# Reading a nanobody interface with ribosomal protein bS20

The target, bacterial small ribosomal subunit protein bS20: MANSKSAKKRIRQNRRRQERNRNQRSRLKTAIKDVGAAEDGEAAEQAFRRASSLLDRFSRRGLLHRNKAARKKAQLAKLVQEKGGDA

The starting nanobody, 120 residues long: EVQLAESGGGLVEPGGSLRLSCAASGRTIRYKALGWGRQAPGKQRELVATIYIVGYAEYVDSVKGRFTISRDNAKNTVYLQMNSLKPEDTAVYYCNASWRSSSGTVEESWGQGTQVTVSS

Folding the sequences together gives this model.
């Protein structure tokens, strides 16, 4: 009886976690795309803040290798620079 | 054109701390990467820290955890907080600005330098 209740709780917690991760992954893809699509430096900075926060979160949770997260942030930071400097 | 003016160098004992400042100005300086390099006697100049407008910072391994770069975007000033200084940190420290031109070429500018000496 205690095993059945604990098993049901674990399944519900796992489903909630998986759904949260899928939602955040979609938000990350959108935020990265928005940096490249930004028309000026201010829009690119805003998109970068969203993408960087999600990259950090994924890295802390083990959903993204820390080296890949760092490399992506460096690429996006340079892109923000280009959007502000060349316009 | 980019203008960079360093300050804050000096003599400090091993284990001590020092804070360098660099006032930066120029066309679109807000969106240029700012940083610090150093040149020890008889050695090539090496970039040790870089910071972008968005606050993302990069460091070489030899200063990681001891040096902290920061920038004040309102003043276009970049800082290097140097803690736990070692004799091997002795060098002339140069402010750096870098950017990619519209043609895709990476360009950079260096300041005049400020001496940091770590000695007993």
């Amino acid at each position: 009886m205690a095993n059945s209740k604990s098993a049901k709780k674990r399944i519900r917690q796992n489903r909630r976690r998986q759904e949260r991760n899928r939602n955040q992954r979609s938000r990350l893809k959108t935020a990265i795309k928005d940096v490249g699509a930004a028309e000026d430096g201010e829009a690119a900075e805003q998109a970068f803040r969203r993408a960087s926060s999600l990259l950090d979160r994924f890295s802390r949770r083990g959903l993204l290798h820390r080296n890949k997260a760092a490399r992506k942030k460096a690429q996006l930071a340079k892109l923000v620079q280009e959007k502000g400097g060349d316009a | 054109e980019v203008q960079l003016a360093e300050s804050g160098g000096g003599l400090v004992e091993p284990g001590g701390s020092l804070r360098l400042s660099c006032a930066a100005s120029g066309r679109t300086i807000r969106y240029k990467a700012l940083g610090w390099g150093r040149q020890a006697p008889g050695k090539q100049r090496e970039l040790v820290a870089t910071i972008y407008i968005v606050g993302y910072a990069e460091y070489v391994d030899s200063v990681k955890g001891r040096f902290t770069i920061s920038r004040d975007n309102a003043k276009n000033t970049v800082y290097l907080q140097m803690n736990s200084l070692k004799p091997e940190d002795t060098a002339v420290y140069y402010c750096n600005a870098s950017w990619r031109s519209s043609s895709g070429t990476v360009e950079e500018s260096w300041g005049q330098g400020t001496q940091v000496t770590v000695s007993s």

The site covers the target's helical residues G41, E42, E45, F48, A70, K73, A74, A77, K78, V80, Q81, E82 and G84, plus loop residues G85, D86 and A87. Positions are counted straight along each chain, without an antibody numbering scheme.

Every structure and outcome here comes from a model's predictions rather than from measurement. Each design is compared with the baseline, the best one so far. Changed residues always belong to the binder.

## I53E

The starting binder has no reliable pose, so I53 in CDR2 has no known partners. What does glutamate do here?

The design is a poorer predicted binder. Its pose is still uncertain, leaving no contacts to explain why.

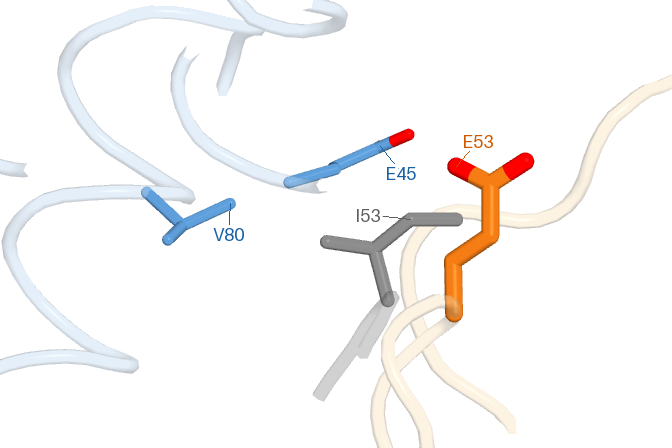
I53E near target E45 and V80, with the old side chain gray, the new one orange and target residues blue. Each close-up shows one of several predicted models, with close polar atoms joined by dashes; the text follows the consensus of the predictions, so the two can differ.

## E58R

E58, also in CDR2, has no assignable contacts yet. How does reversing its charge fare?

The change is computed to be unfavorable. Again no dependable pose emerges, so the cause is unclear.

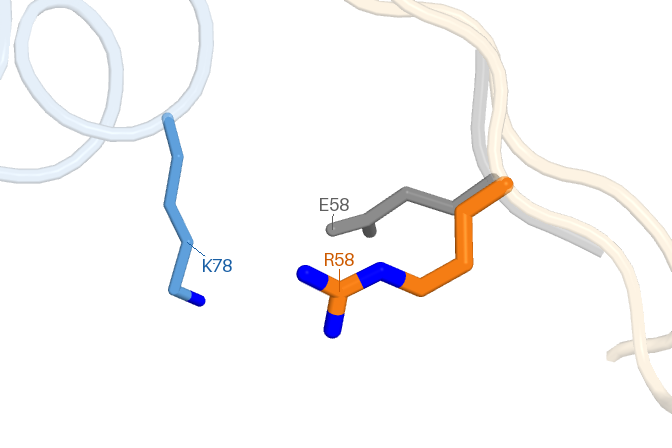
E58R near target K78, with the old binder laid onto the new pose.

## Y31Q

Y31 lies in CDR1, its partners likewise unknown. What follows from swapping its ring for an amide?

This design is more likely to bind, by the model, and becomes the baseline. A pose now emerges, with a backbone hydrogen bond linking Q31 and target Q81. The slimmer side chain may help the loop settle, though tryptophan or other rings need not behave like tyrosine.

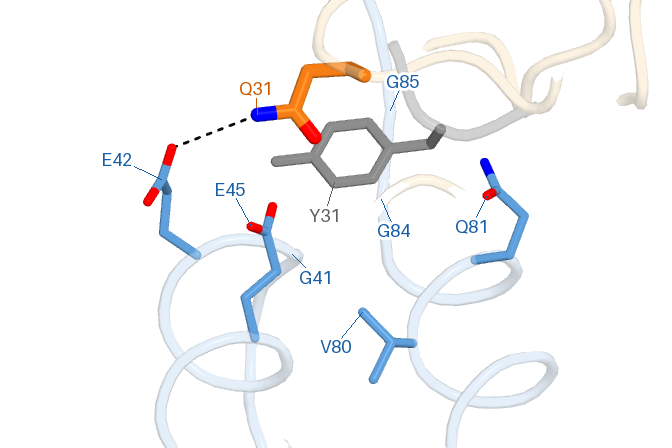
Y31Q with target G41, E42, E45, Q81 and G84.

## V54M

V54 in CDR2 rests against target F48, A77 and V80. How does methionine compare?

It gives a much poorer predicted binder, and the pose becomes uncertain. This hydrophobic patch probably suits a short, branched side chain better than a long, flexible one.

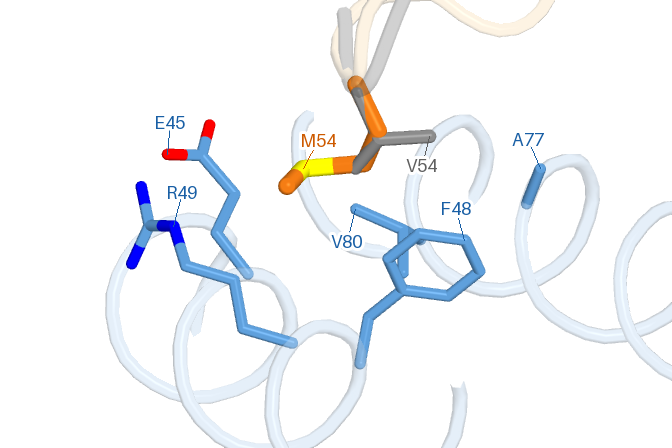
V54M with target F48, A77 and V80.

## Y52K

Y52 in CDR2 lies against target K78 and Q81. What happens with lysine?

The model finds binding less likely and cannot place the binder reliably. Removing a broad ring and putting a positive charge near K78 may both contribute.

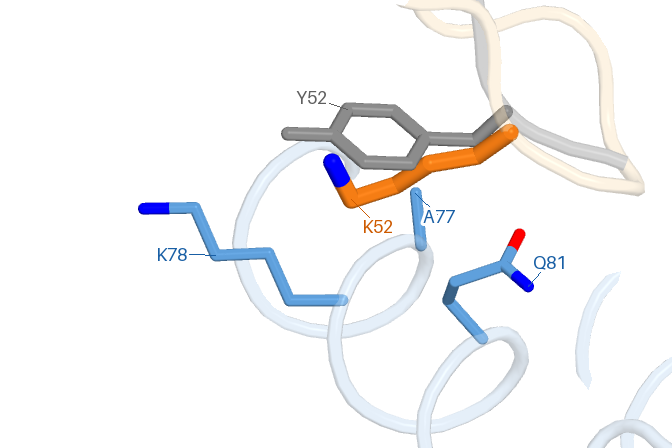
Y52K with target A77, K78 and Q81.

## R30Y

R30 in CDR1 forms a salt bridge with target E45 but also sits near the like charge of target R49. What is the net effect of tyrosine?

It is computed to be unfavorable, and no firm pose remains. The salt bridge seems worth more than relief from the repulsion.

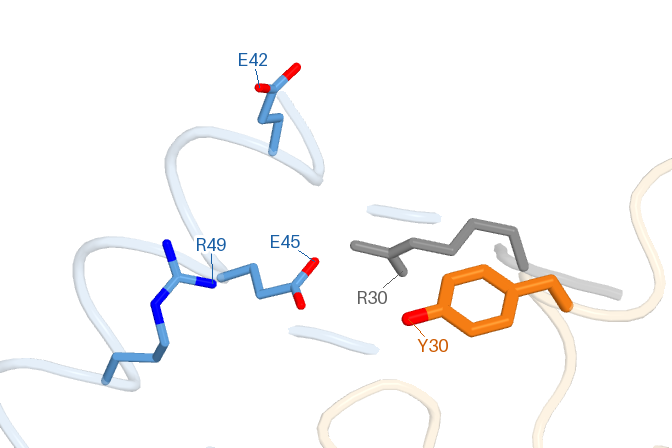
R30Y with target E42, E45 and R49.

## Q31S/V54L

Q31 has its backbone bond with target Q81, and V54 covers the F48 patch. How do serine and leucine fare together?

The pair is far less likely to bind, by the model, and the pose is unresolved. Neither change is isolated, although leucine, like methionine, may be too long for position 54.

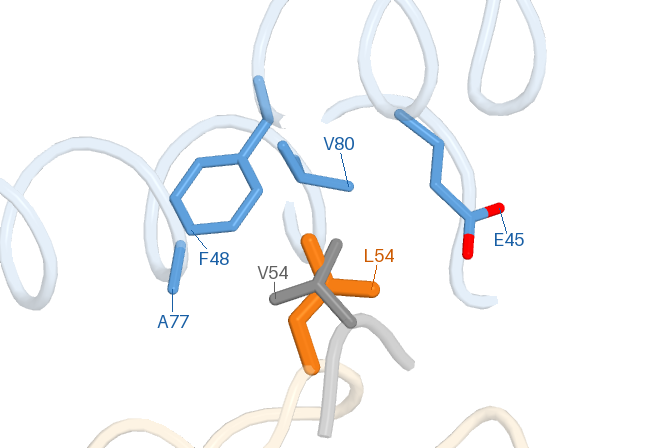
V54L with target E45, F48, A77 and V80.

## Q31W/K32A

Q31 bonds to target Q81, while neighboring K32 makes a salt bridge with target D86. What do tryptophan and alanine bring?

The result is a much better predicted binder and the new baseline. W31 keeps the backbone bond and spreads over target G41, E42, G84 and G85. A32 only grazes Q81, binder R30 gains a salt bridge with E42, and binder I53 leaves V80.

Glycines expose backbone that a flat ring can lie on, which plausibly helps. The two changes arrive together, however, so neither can claim the gain.

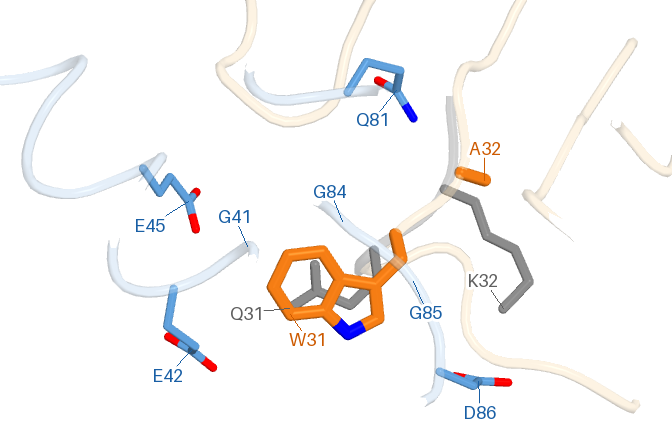
Q31W/K32A with target G41, E42, Q81, G84, G85 and D86.

## W31Y/I53G

W31 covers that glycine-rich surface, and I53 meets target Q81 through packing and a backbone hydrogen bond. What comes of shrinking both?

The combination is computed to be strongly unfavorable. Y31 still touches G41 and G84 and hydrogen-bonds to the E42 backbone, but G53 makes no lasting contact. Binder R30 loses E42, and binder A33 and Y52 lose Q81. Reduced coverage, a looser CDR2 or both could be responsible.

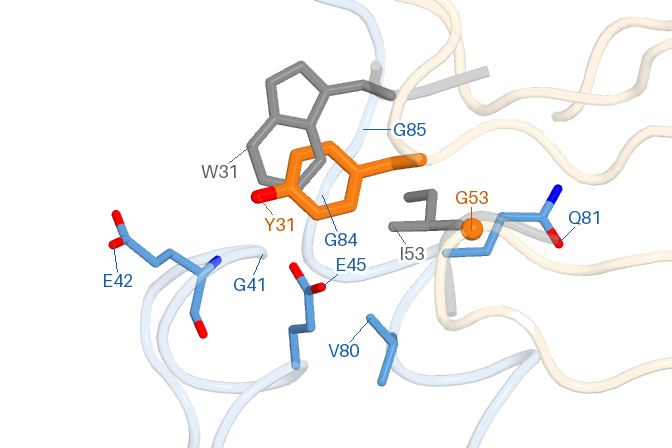
W31Y/I53G with target G41, E42, Q81 and G84.

## Y52H

Y52 still leans on target K78 and Q81. How does histidine's smaller ring compare?

This is a poorer predicted binder. H52 only brushes A77 and the pose shifts, breaking the salt bridge between binder R27 and target D86 and bringing binder R100 near the like charge of K78. Histidine may be too small to hold this surface.

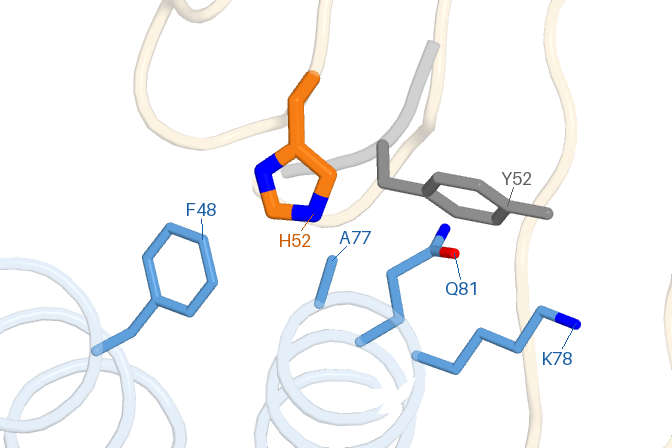
Y52H with target A77, K78 and Q81.

## I53Y

I53 packs against and bonds with target Q81. What does an aromatic side chain do here?

Binding becomes less likely, by the model. Y53 lies on E45 instead. Despite new contacts elsewhere, the binder loses the R27 and R30 salt bridges to target D86 and E45, and the W31 bond with Q81. The ring may crowd R30 away from its partner.

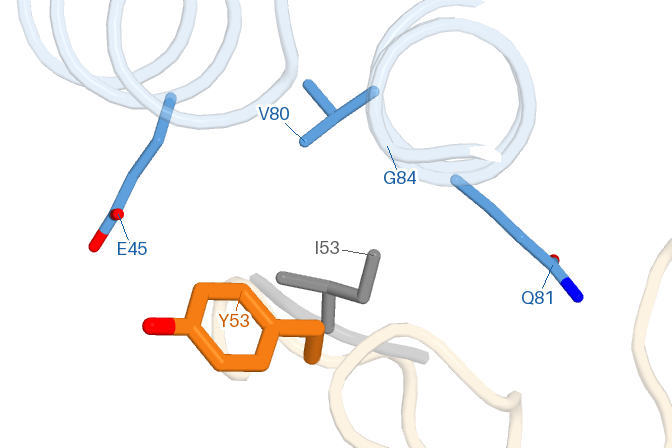
I53Y with target E45, V80 and Q81.

## W31F

W31 spans target G41, E42, G84 and G85 and bonds with Q81. What is the effect of phenylalanine?

The change is computed to be unfavorable. F31 keeps the backbone bond but packs against D86 instead, while binder R27 and R30 lose their bridges to D86 and E42. This single change suggests that tryptophan's larger ring system matters.

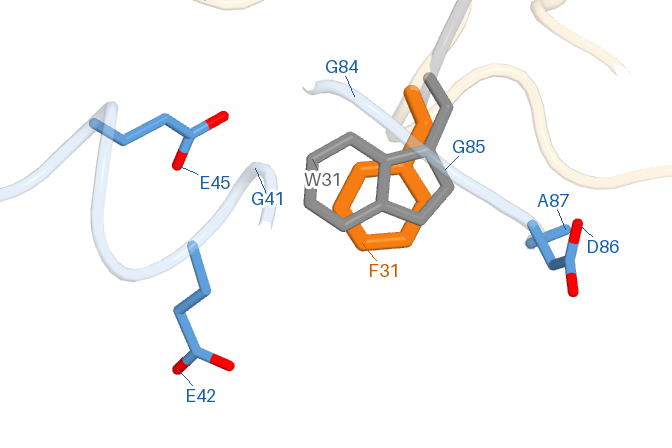
W31F with target G41, E42, G84, G85 and D86.

## R100F

R100 in CDR3 hydrogen-bonds to the backbone of target E82. How does phenylalanine fare in its place?

The design is a poorer predicted binder. F100 rests on E82 without that bond, and binder W31 loses G85. A hydrogen-bond donor probably suits this polar spot better than a nonpolar ring.

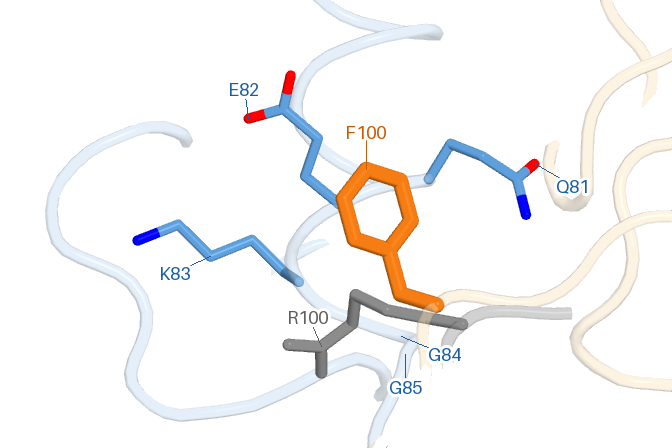
R100F with target Q81 and E82.

## Y52F/I53K

Y52 touches target K78 and Q81, and I53 also engages Q81. What results from removing a hydroxyl and adding a charge?

Together they make binding less likely, by the model. F52 keeps both partners and adds A77, while K53 retains the backbone bond and forms a salt bridge with E45. Yet binder R30 loses E45 and R27 loses D86. Lysine may merely displace an existing partner, though neither change is tested alone.

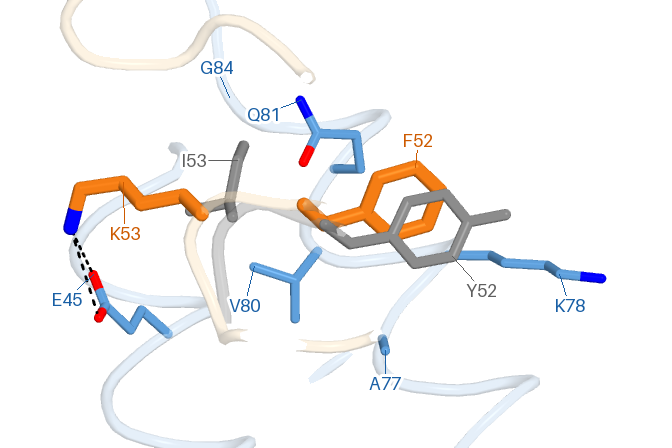
Y52F/I53K with target E45, A77, K78 and Q81.

## Y52R

Y52 sits on target K78 and Q81. What does arginine do there?

It is computed to be strongly unfavorable. R52 contacts A77 and K78 but not Q81, and binder E58 loses its salt bridge with K78. As with lysine, a positive charge beside K78 is a likely liability.

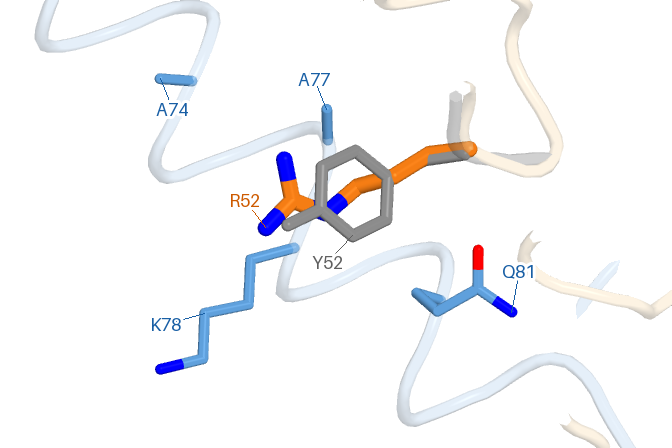
Y52R with target A77, K78 and Q81.

## I53S

I53 has its packing and backbone bond with target Q81. How does a small, polar serine compare?

The design is a better predicted binder and becomes the baseline. S53 only skims E45, V80 and Q81. Binder W31 gains V80 while losing G85 and its Q81 bond, Y52 gains A77, and Y56 bonds to the A70 backbone.

The same gains appear with I53Y, so they cannot explain the result alone. Serine may allow this fit while sparing the R27 and R30 salt bridges, without glycine's added flexibility.

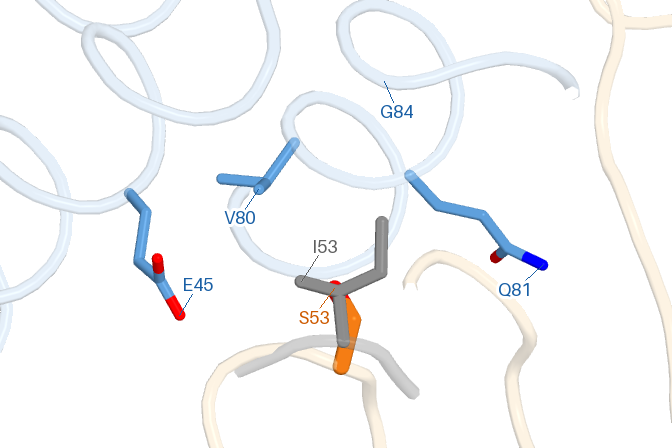
I53S with target E45, V80 and Q81.

## Y56W

Y56 in CDR2 hydrogen-bonds to the backbone of target A70 and lies on K73 and A74. What does tryptophan change?

Predicted binding stays about level, and the baseline keeps Y56. W56 packs against all three residues without the bond. Binder W31 regains its Q81 bond, while V54 loses A77 and R100 loses a hydrogen bond to Q81. These trades appear to cancel.

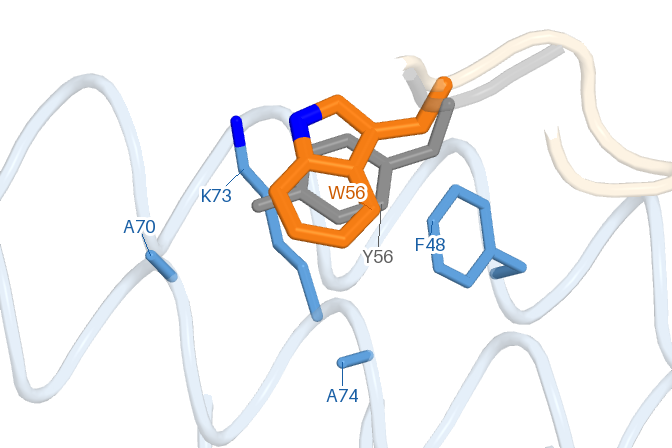
Y56W with target A70, K73 and A74.

## The final design and what the target favors

The best design carries Y31W/K32A/I53S: EVQLAESGGGLVEPGGSLRLSCAASGRTIRWAALGWGRQAPGKQRELVATIYSVGYAEYVDSVKGRFTISRDNAKNTVYLQMNSLKPEDTAVYYCNASWRSSSGTVEESWGQGTQVTVSS

It is a far better predicted binder than the start, with a confidently modelled interface.

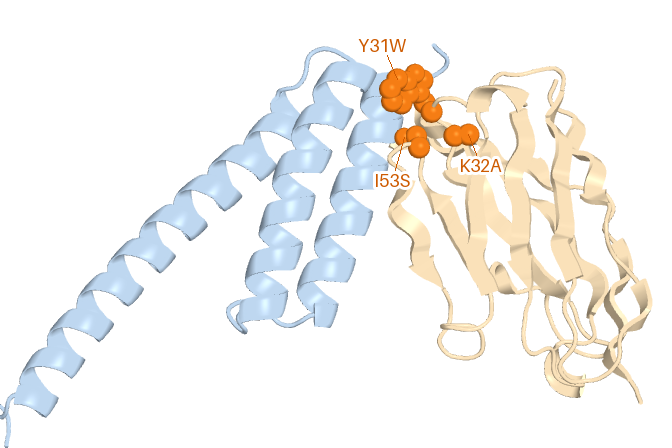
The final complex, with the target pale blue, the binder pale orange and side chains that differ from the start as orange spheres.

In CDR1, the predictions favor tryptophan at 31, covering target G41, E42, V80, G84 and A87, alongside alanine at 32. Arginines at 27 and 30 pair with target D86 and E45.

In CDR2, they favor tyrosine at 52 against target A77 and K78, a small serine at 53, and a compact valine at 54 on F48, A77 and V80. Either tyrosine or tryptophan suits 56, over K73 and A74.

In CDR3, S98 makes a backbone bond with target Q81. R100 bonds to Q81 and packs along K78, Q81 and E82, and the model prefers it to phenylalanine despite the nearby like charge.

The predictions argue against positive charge or histidine at 52, bulky or charged residues at 53, longer side chains at 54, smaller rings in place of W31, and new contacts that cost the CDR1 salt bridges.